Interviewer: The target is a bacterial ribonuclease: MAVLESIRQGGPFPYRKDGSVFHNRERLLPTRPRGYYREYTVPTPGARDRGARRIVTGGEPPEVFYYTADHYRSFRRIEPLP

The starting nanobody, numbered sequentially along its chain, is: EVQLVESGGGLVQPGRSLTLSCAASGFTVSDELLTWYRQAPGKQRELVAFILDVLTYYADSVKGRFTISRDNAKNSIYLQMNSLRPEDTALYYCAAAIQLTGDPPDEQIYWGQGTQVTVSS

Predicted structure:
Amino acid sequence: MAVLESIRQGGPFPYRKDGSVFHNRERLLPTRPRGYYREYTVPTPGARDRGARRIVTGGEPPEVFYYTADHYRSFRRIEPLP
Amino acid sequence: EVQLVESGGGLVQPGRSLTLSCAASGFTVSDELLTWYRQAPGKQRELVAFILDVLTYYADSVKGRFTISRDNAKNSIYLQMNSLRPEDTALYYCAAAIQLTGDPPDEQIYWGQGTQVTVSS
């Protein structure tokens, strides 16, 4: 909830790496120019570190959203937010 | 066979609460994107809330009043609706977007039949 709203608003983000370029090196997402994908942390309840949960967005403003619970090993597309 | 069955609807006074349930069979709710929608007569269907893993989302019209949750042991999702208003009157139904294998991956959307919520004095 808070993460999706923060992405829409352009912040604030609690983790230093939030908003950084996601390189898609394993090509699990559709191929796009460098800088198209960005990554954001989704807090894992009870974890003391960043955990493995992320949202990856594509486009500016974000037009596609992907979710991973396993640190980029697999992705699920989620609907664009209204 | 995938099935979604909603329950918990009814007639309530403004300011009261209801809890809707969506019982799923044929798939595991913990792994899929589950969404509550609503449709009032003469209006287009609108997304109310979704849940995927730990991620939740709410439409602005219900934010702060409605809560989506999941109970994996009962293979069900719920919508807790507090501070109900007449404009919340609608047919509420759940949908599951179940990811199919492929390249690119595809998905199949399954719909429940809905449960009526009426908020009136």

All structures and binding outcomes here are computed predictions, not measurements.

Does D53T in the binder enhance predicted affinity?

Designer: No, it is greatly diminished. In CDR2, D53 forms a salt bridge with target R53, and both hydrogen-bonds to and rests against target Y67. Threonine lacks the charge, which may be why the variant has no reliable placement.

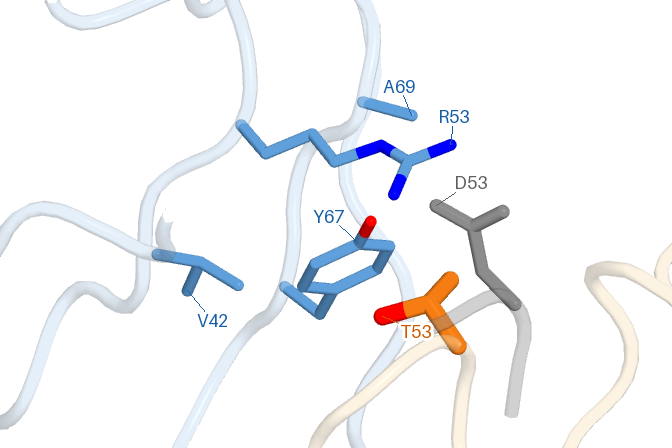
D53T beside target V42, R53, Y67 and A69, with the old side chain gray, the new one orange and target residues blue. Dashes in these pictures mark polar contacts in a single prediction; only those that persist from model to model count as bonds in the text.

Interviewer: Would D31G disrupt binding?

Designer: No, predicted binding looks undisturbed. Aspartate and glycine both only graze target R76 from this CDR1 position, so there seems little to lose. A tie leaves the parent sequence unchanged.

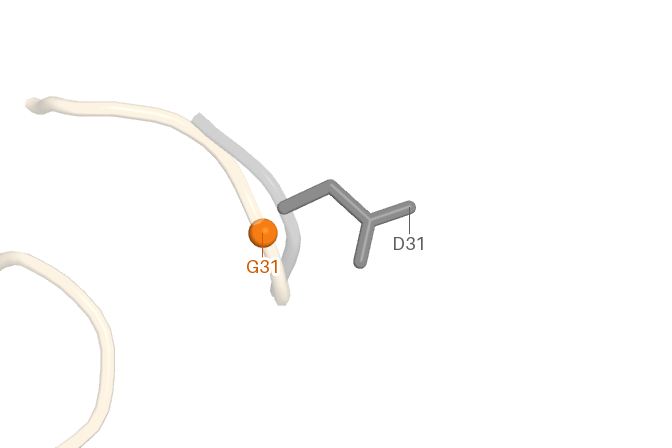
D31G, with no target residue near enough to draw.

Interviewer: Is binding preserved, improved or reduced following D53E with L55W?

Designer: Sharply reduced, in the prediction. The parent's D53 pairs with target R53, and its CDR2 neighbor L55 lies against target L4 and I55. The variant cannot be placed with confidence. Either larger side chain might fit poorly.

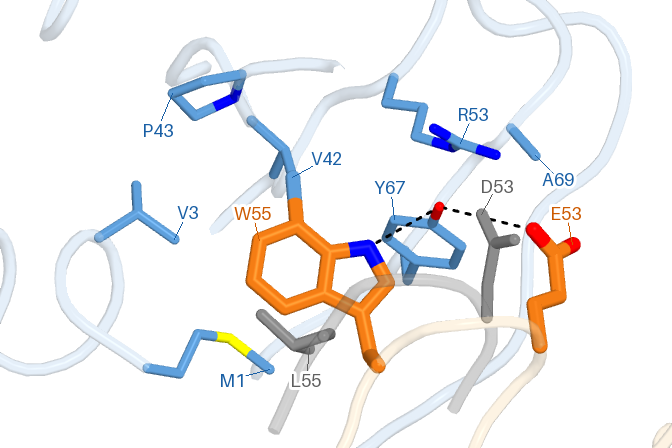
D53E and L55W among target M1, V3, V42, P43, R53, Y67 and A69.

Interviewer: Does E32D show enhanced affinity?

Designer: No, computed affinity is comparable. Either acid forms a salt bridge from CDR1 to target R76, whose flexible side chain can probably accommodate the shorter reach.

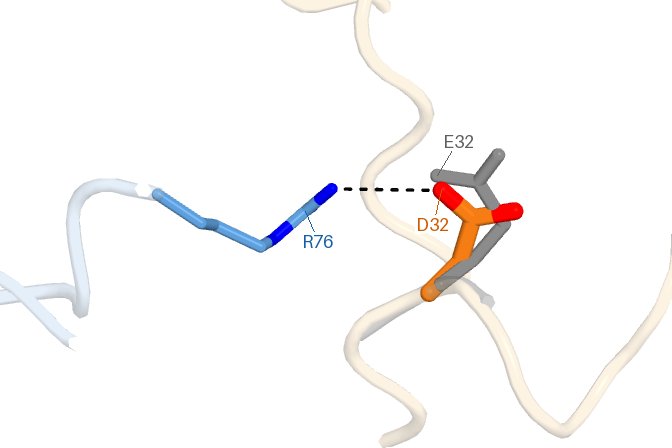
E32D with target R76.

Interviewer: Would Y58W disrupt binding?

Designer: No, modelled binding holds steady. This CDR2 tyrosine has no lasting contact, and tryptophan merely brushes target M1, so the bigger ring apparently adds little.

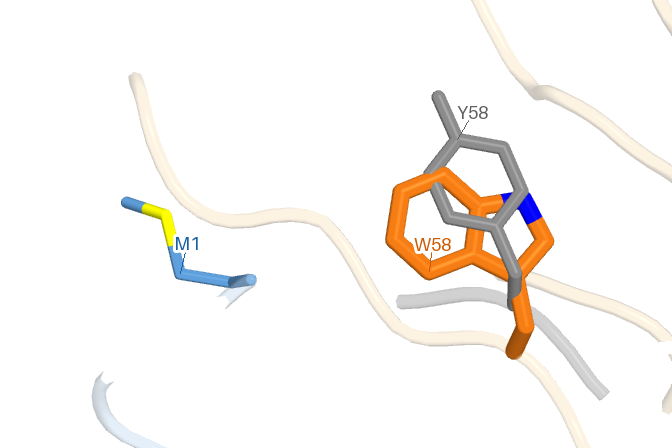
Y58W near target M1.

Interviewer: How does binding fare following A97Q with P105D?

Designer: It is predicted to improve, and both CDR3 substitutions enter the parent sequence. Q97 keeps alanine's backbone hydrogen bond to target R76 and adds packing against target E79. Where proline had no stable contact, D105 hydrogen-bonds to and leans on target Y66 and forms a salt bridge with target R77. Binder P104 also settles against target Y66 and F75, although binder D60 nears the like-charged target E5. This step cannot assign credit to either substitution.

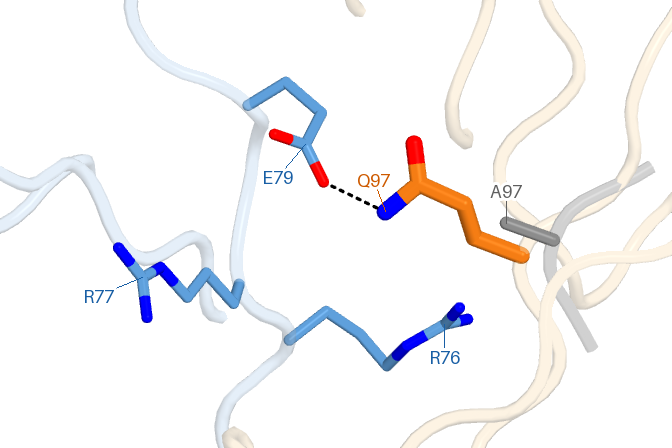
A97Q with target R76, R77 and E79.

Interviewer: Does I98M enhance affinity over this new parent sequence?

Designer: No, predicted affinity is similar. Both hydrophobic side chains only skim target R76 from CDR3, and I98 stays.

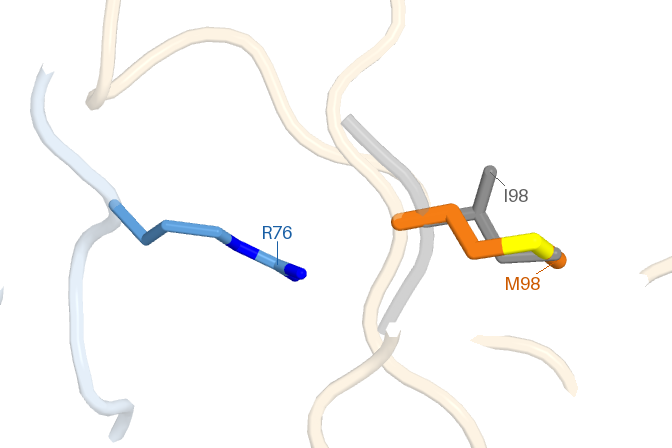
I98M beside target R76.

Interviewer: Would D105G disrupt binding?

Designer: No, it enhances predicted binding and is carried forward. Glycine gives up the contacts with target Y66 and the salt bridge to target R77, while binder E107 gains packing against that arginine. These contacts don't readily explain the gain. Glycine's backbone freedom may let CDR3 settle more comfortably.

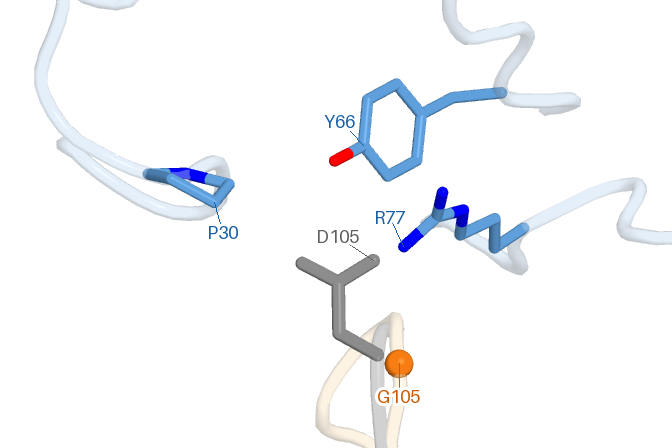
D105G with target P30, Y66 and R77.

Interviewer: Is binding preserved, improved or reduced following Q99Y?

Designer: Reduced, by prediction, so Q99 stays. This CDR3 glutamine lies against target R76 and hydrogen-bonds to the backbone of target F75. Tyrosine keeps the packing but bonds to the backbone of target R77, and binder E107 loses its hold on that residue. The ring may unsettle the loop, outweighing a new contact between binder F50 and target P82.

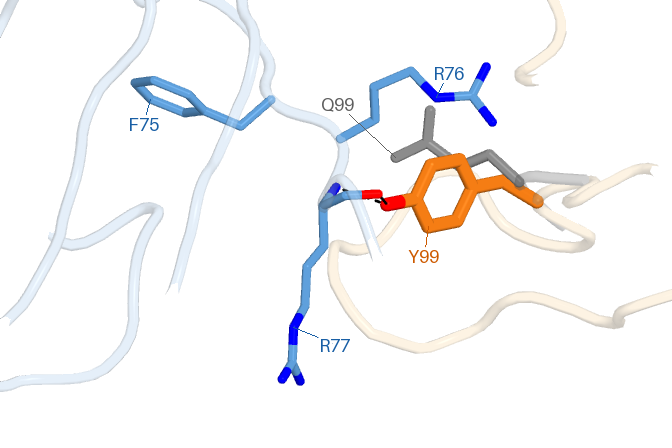
Q99Y with target F75, R76 and R77.

Interviewer: Does D53I show enhanced affinity?

Designer: No, expected affinity falls steeply. Isoleucine hardly reaches target R53 and Y67, and can supply neither the salt bridge nor the hydrogen bond. Together with threonine's result, this suggests the site needs aspartate's carboxylate.

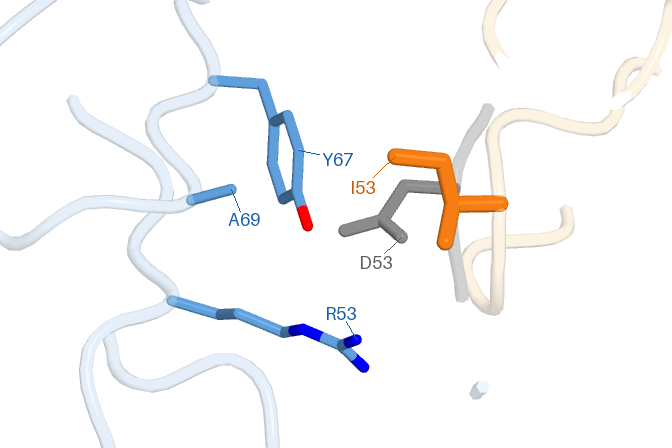
D53I with target R53, Y67 and A69.

Interviewer: Would V54K with L55R disrupt binding?

Designer: Yes, predicted binding is severely disrupted. In the parent's CDR2, V54 rests on target P45 and R53, and L55 nestles among target M1, L4, V42, I55 and Y67. No dependable bound arrangement emerges for the variant. Positive charges plausibly suit neither this largely hydrophobic patch nor its arginine, though the substitutions' separate effects are unknown.

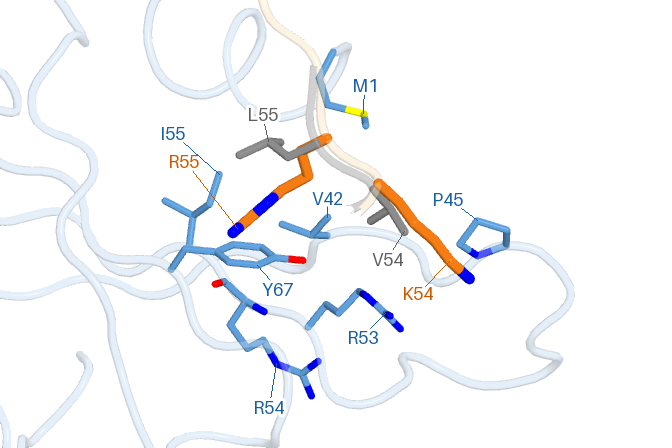
V54K and L55R laid onto the parent's pose, with target M1, V42, P45, R53, R54, I55 and Y67.

Interviewer: What happens to binding following E107T?

Designer: It improves in the prediction, and T107 joins the parent sequence. The CDR3 glutamate touches target R77 and bonds to its backbone, but sits near the negative target E79. Threonine loses those R77 contacts and only grazes E79, so relief of repulsion is a likely reason. Binder P104 gains a backbone hydrogen bond with target R77, and binder F50 meets target P82. Meanwhile, binder Y57 and Q99 lose hydrogen bonds to target R8 and F75, respectively.

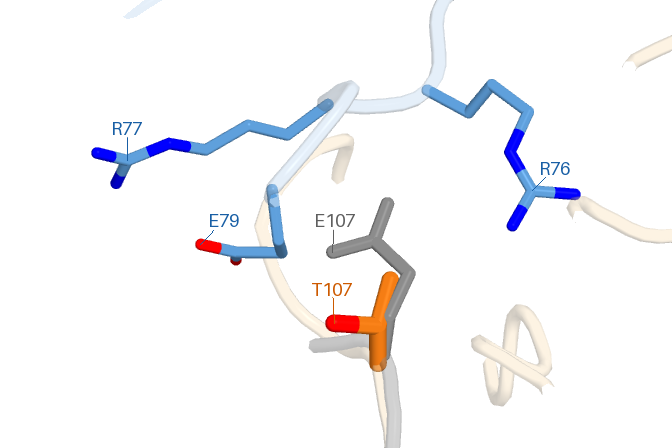
E107T with target R76, R77 and E79.

Interviewer: Does L52V enhance affinity over that parent sequence?

Designer: No, computed affinity is comparable. This CDR2 leucine contacts target Y67, R76 and I78, whereas the shorter valine just brushes R76. Binder L55 also shifts from target V42 to L4. The contacts don't explain why the lost packing costs so little.

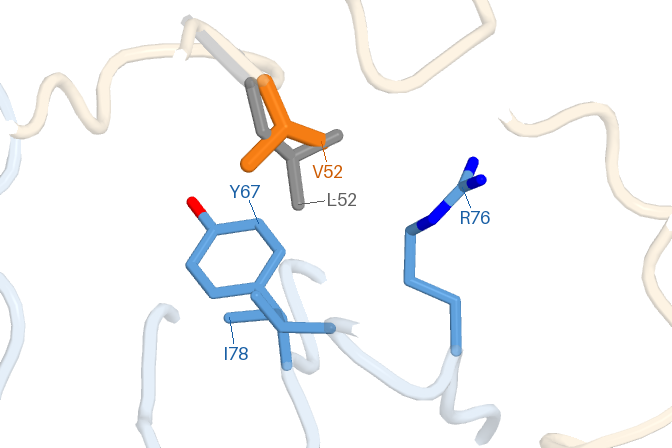
L52V with target Y67, R76 and I78.

Interviewer: Would L33I with L52I disrupt binding?

Designer: No, modelled binding looks undisturbed, and both leucines stay. In CDR1, I33 keeps leucine's contacts with target I78 and P80 and adds R76. Binder I52 retains target Y67 and R76 but loses I78, while binder F50 and L55 shed some packing. Similar size and hydrophobicity probably make the pair tolerable.

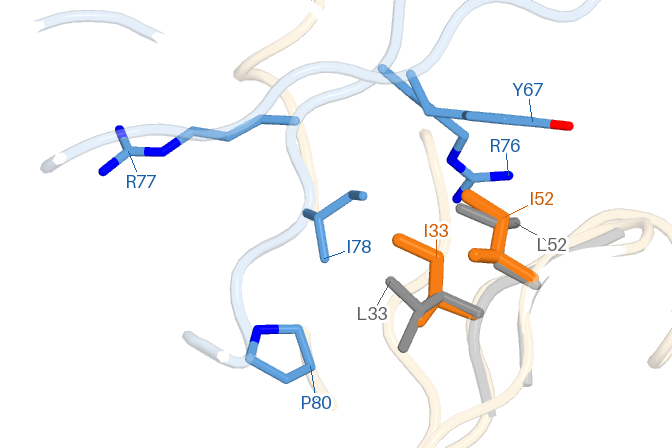
L33I and L52I with target Y67, R76, R77, I78 and P80.

Interviewer: Is binding preserved, improved or reduced following Y57V?

Designer: Predicted binding is reduced. The CDR2 tyrosine lies against target L4 and P82, while valine meets L4 and L81. Binder L47 moves from target P80 to P82, binder L33 also loses P80, and binder D31 loses its backbone hydrogen bond to target R76. The larger ring may help seat the wider interface.

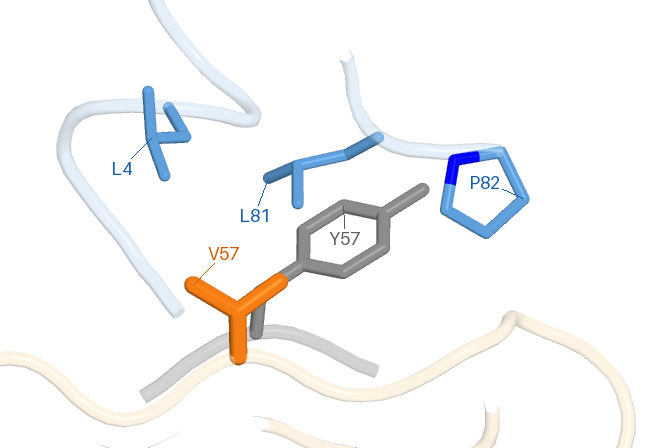
Y57V with target L4, L81 and P82.

Interviewer: Does L33W show enhanced affinity?

Designer: No, predicted affinity is much diminished. Tryptophan keeps target I78 but trades P80 for E79. Binder L47 loses target P80, and binder F50 loses target L4 and I78, suggesting that the bulky ring pries neighboring contacts apart.

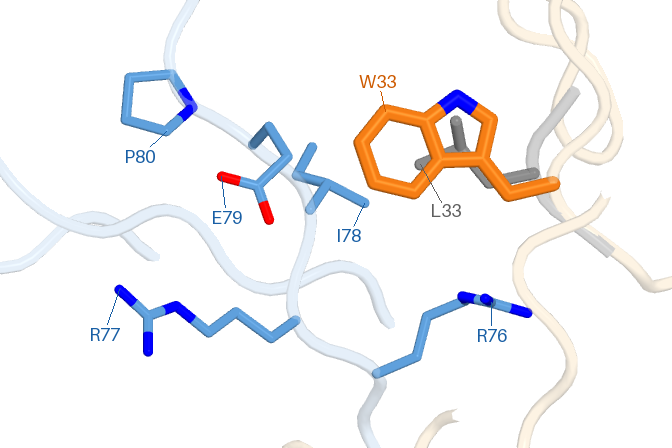
L33W with target R76, R77, I78, E79 and P80.

Interviewer: Would L33E disrupt binding?

Designer: No, computed binding is about the same, so L33 stays. Glutamate exchanges leucine's packing against target I78 and P80 for contact with target E79 and a hydrogen bond to its backbone. That may offset contacts lost by binder F50, L52 and Q97. Bulk seems to matter more here than polarity.

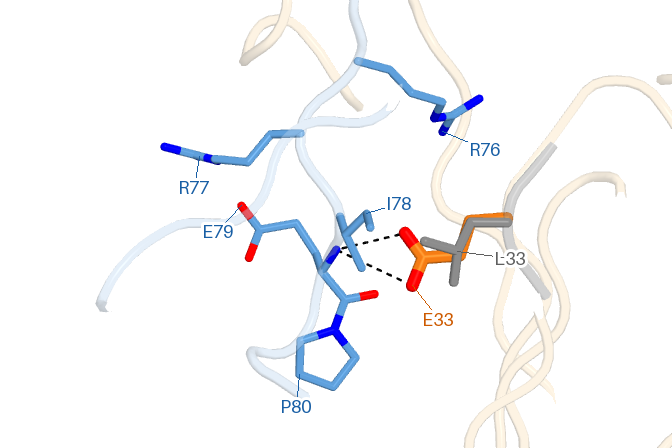
L33E with target R76, R77, I78, E79 and P80.

Interviewer: Which design ranks best overall?

Designer: The one carrying A97Q, P105G and E107T, predicted to bind far better than the start, with a confidently modelled interface: EVQLVESGGGLVQPGRSLTLSCAASGFTVSDELLTWYRQAPGKQRELVAFILDVLTYYADSVKGRFTISRDNAKNSIYLQMNSLRPEDTALYYCAAQIQLTGDPGDTQIYWGQGTQVTVSS

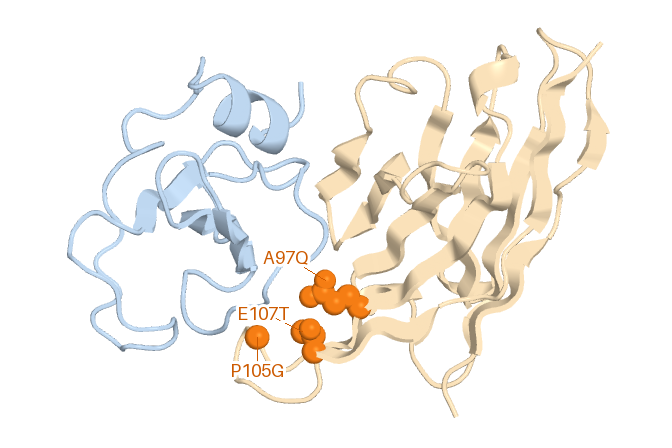
The final complex, with the target pale blue, the binder pale orange and side chains that differ from the start as orange spheres.

Interviewer: What does this target want from a binder?

Designer: The predictions favor aspartate at binder position 53, facing target R53 and Y67, with hydrophobic V54 and L55 alongside it. They favor binder Y57 over a small valine against target L4 and P82, next to binder L33, L47 and F50, which cover the target's C-terminal stretch. Either acid at binder position 32 pairs with target R76, and binder position 52 tolerates other branched hydrophobic residues.

In CDR3, they favor Q97, Q99 and P104 along target F75 to E79, combined with glycine at 105 and neutral threonine at 107. They disfavor replacing binder D53, putting positive charges at 54 and 55 together, placing bulky rings at 33 or 99, and keeping an acid at 107 near target E79.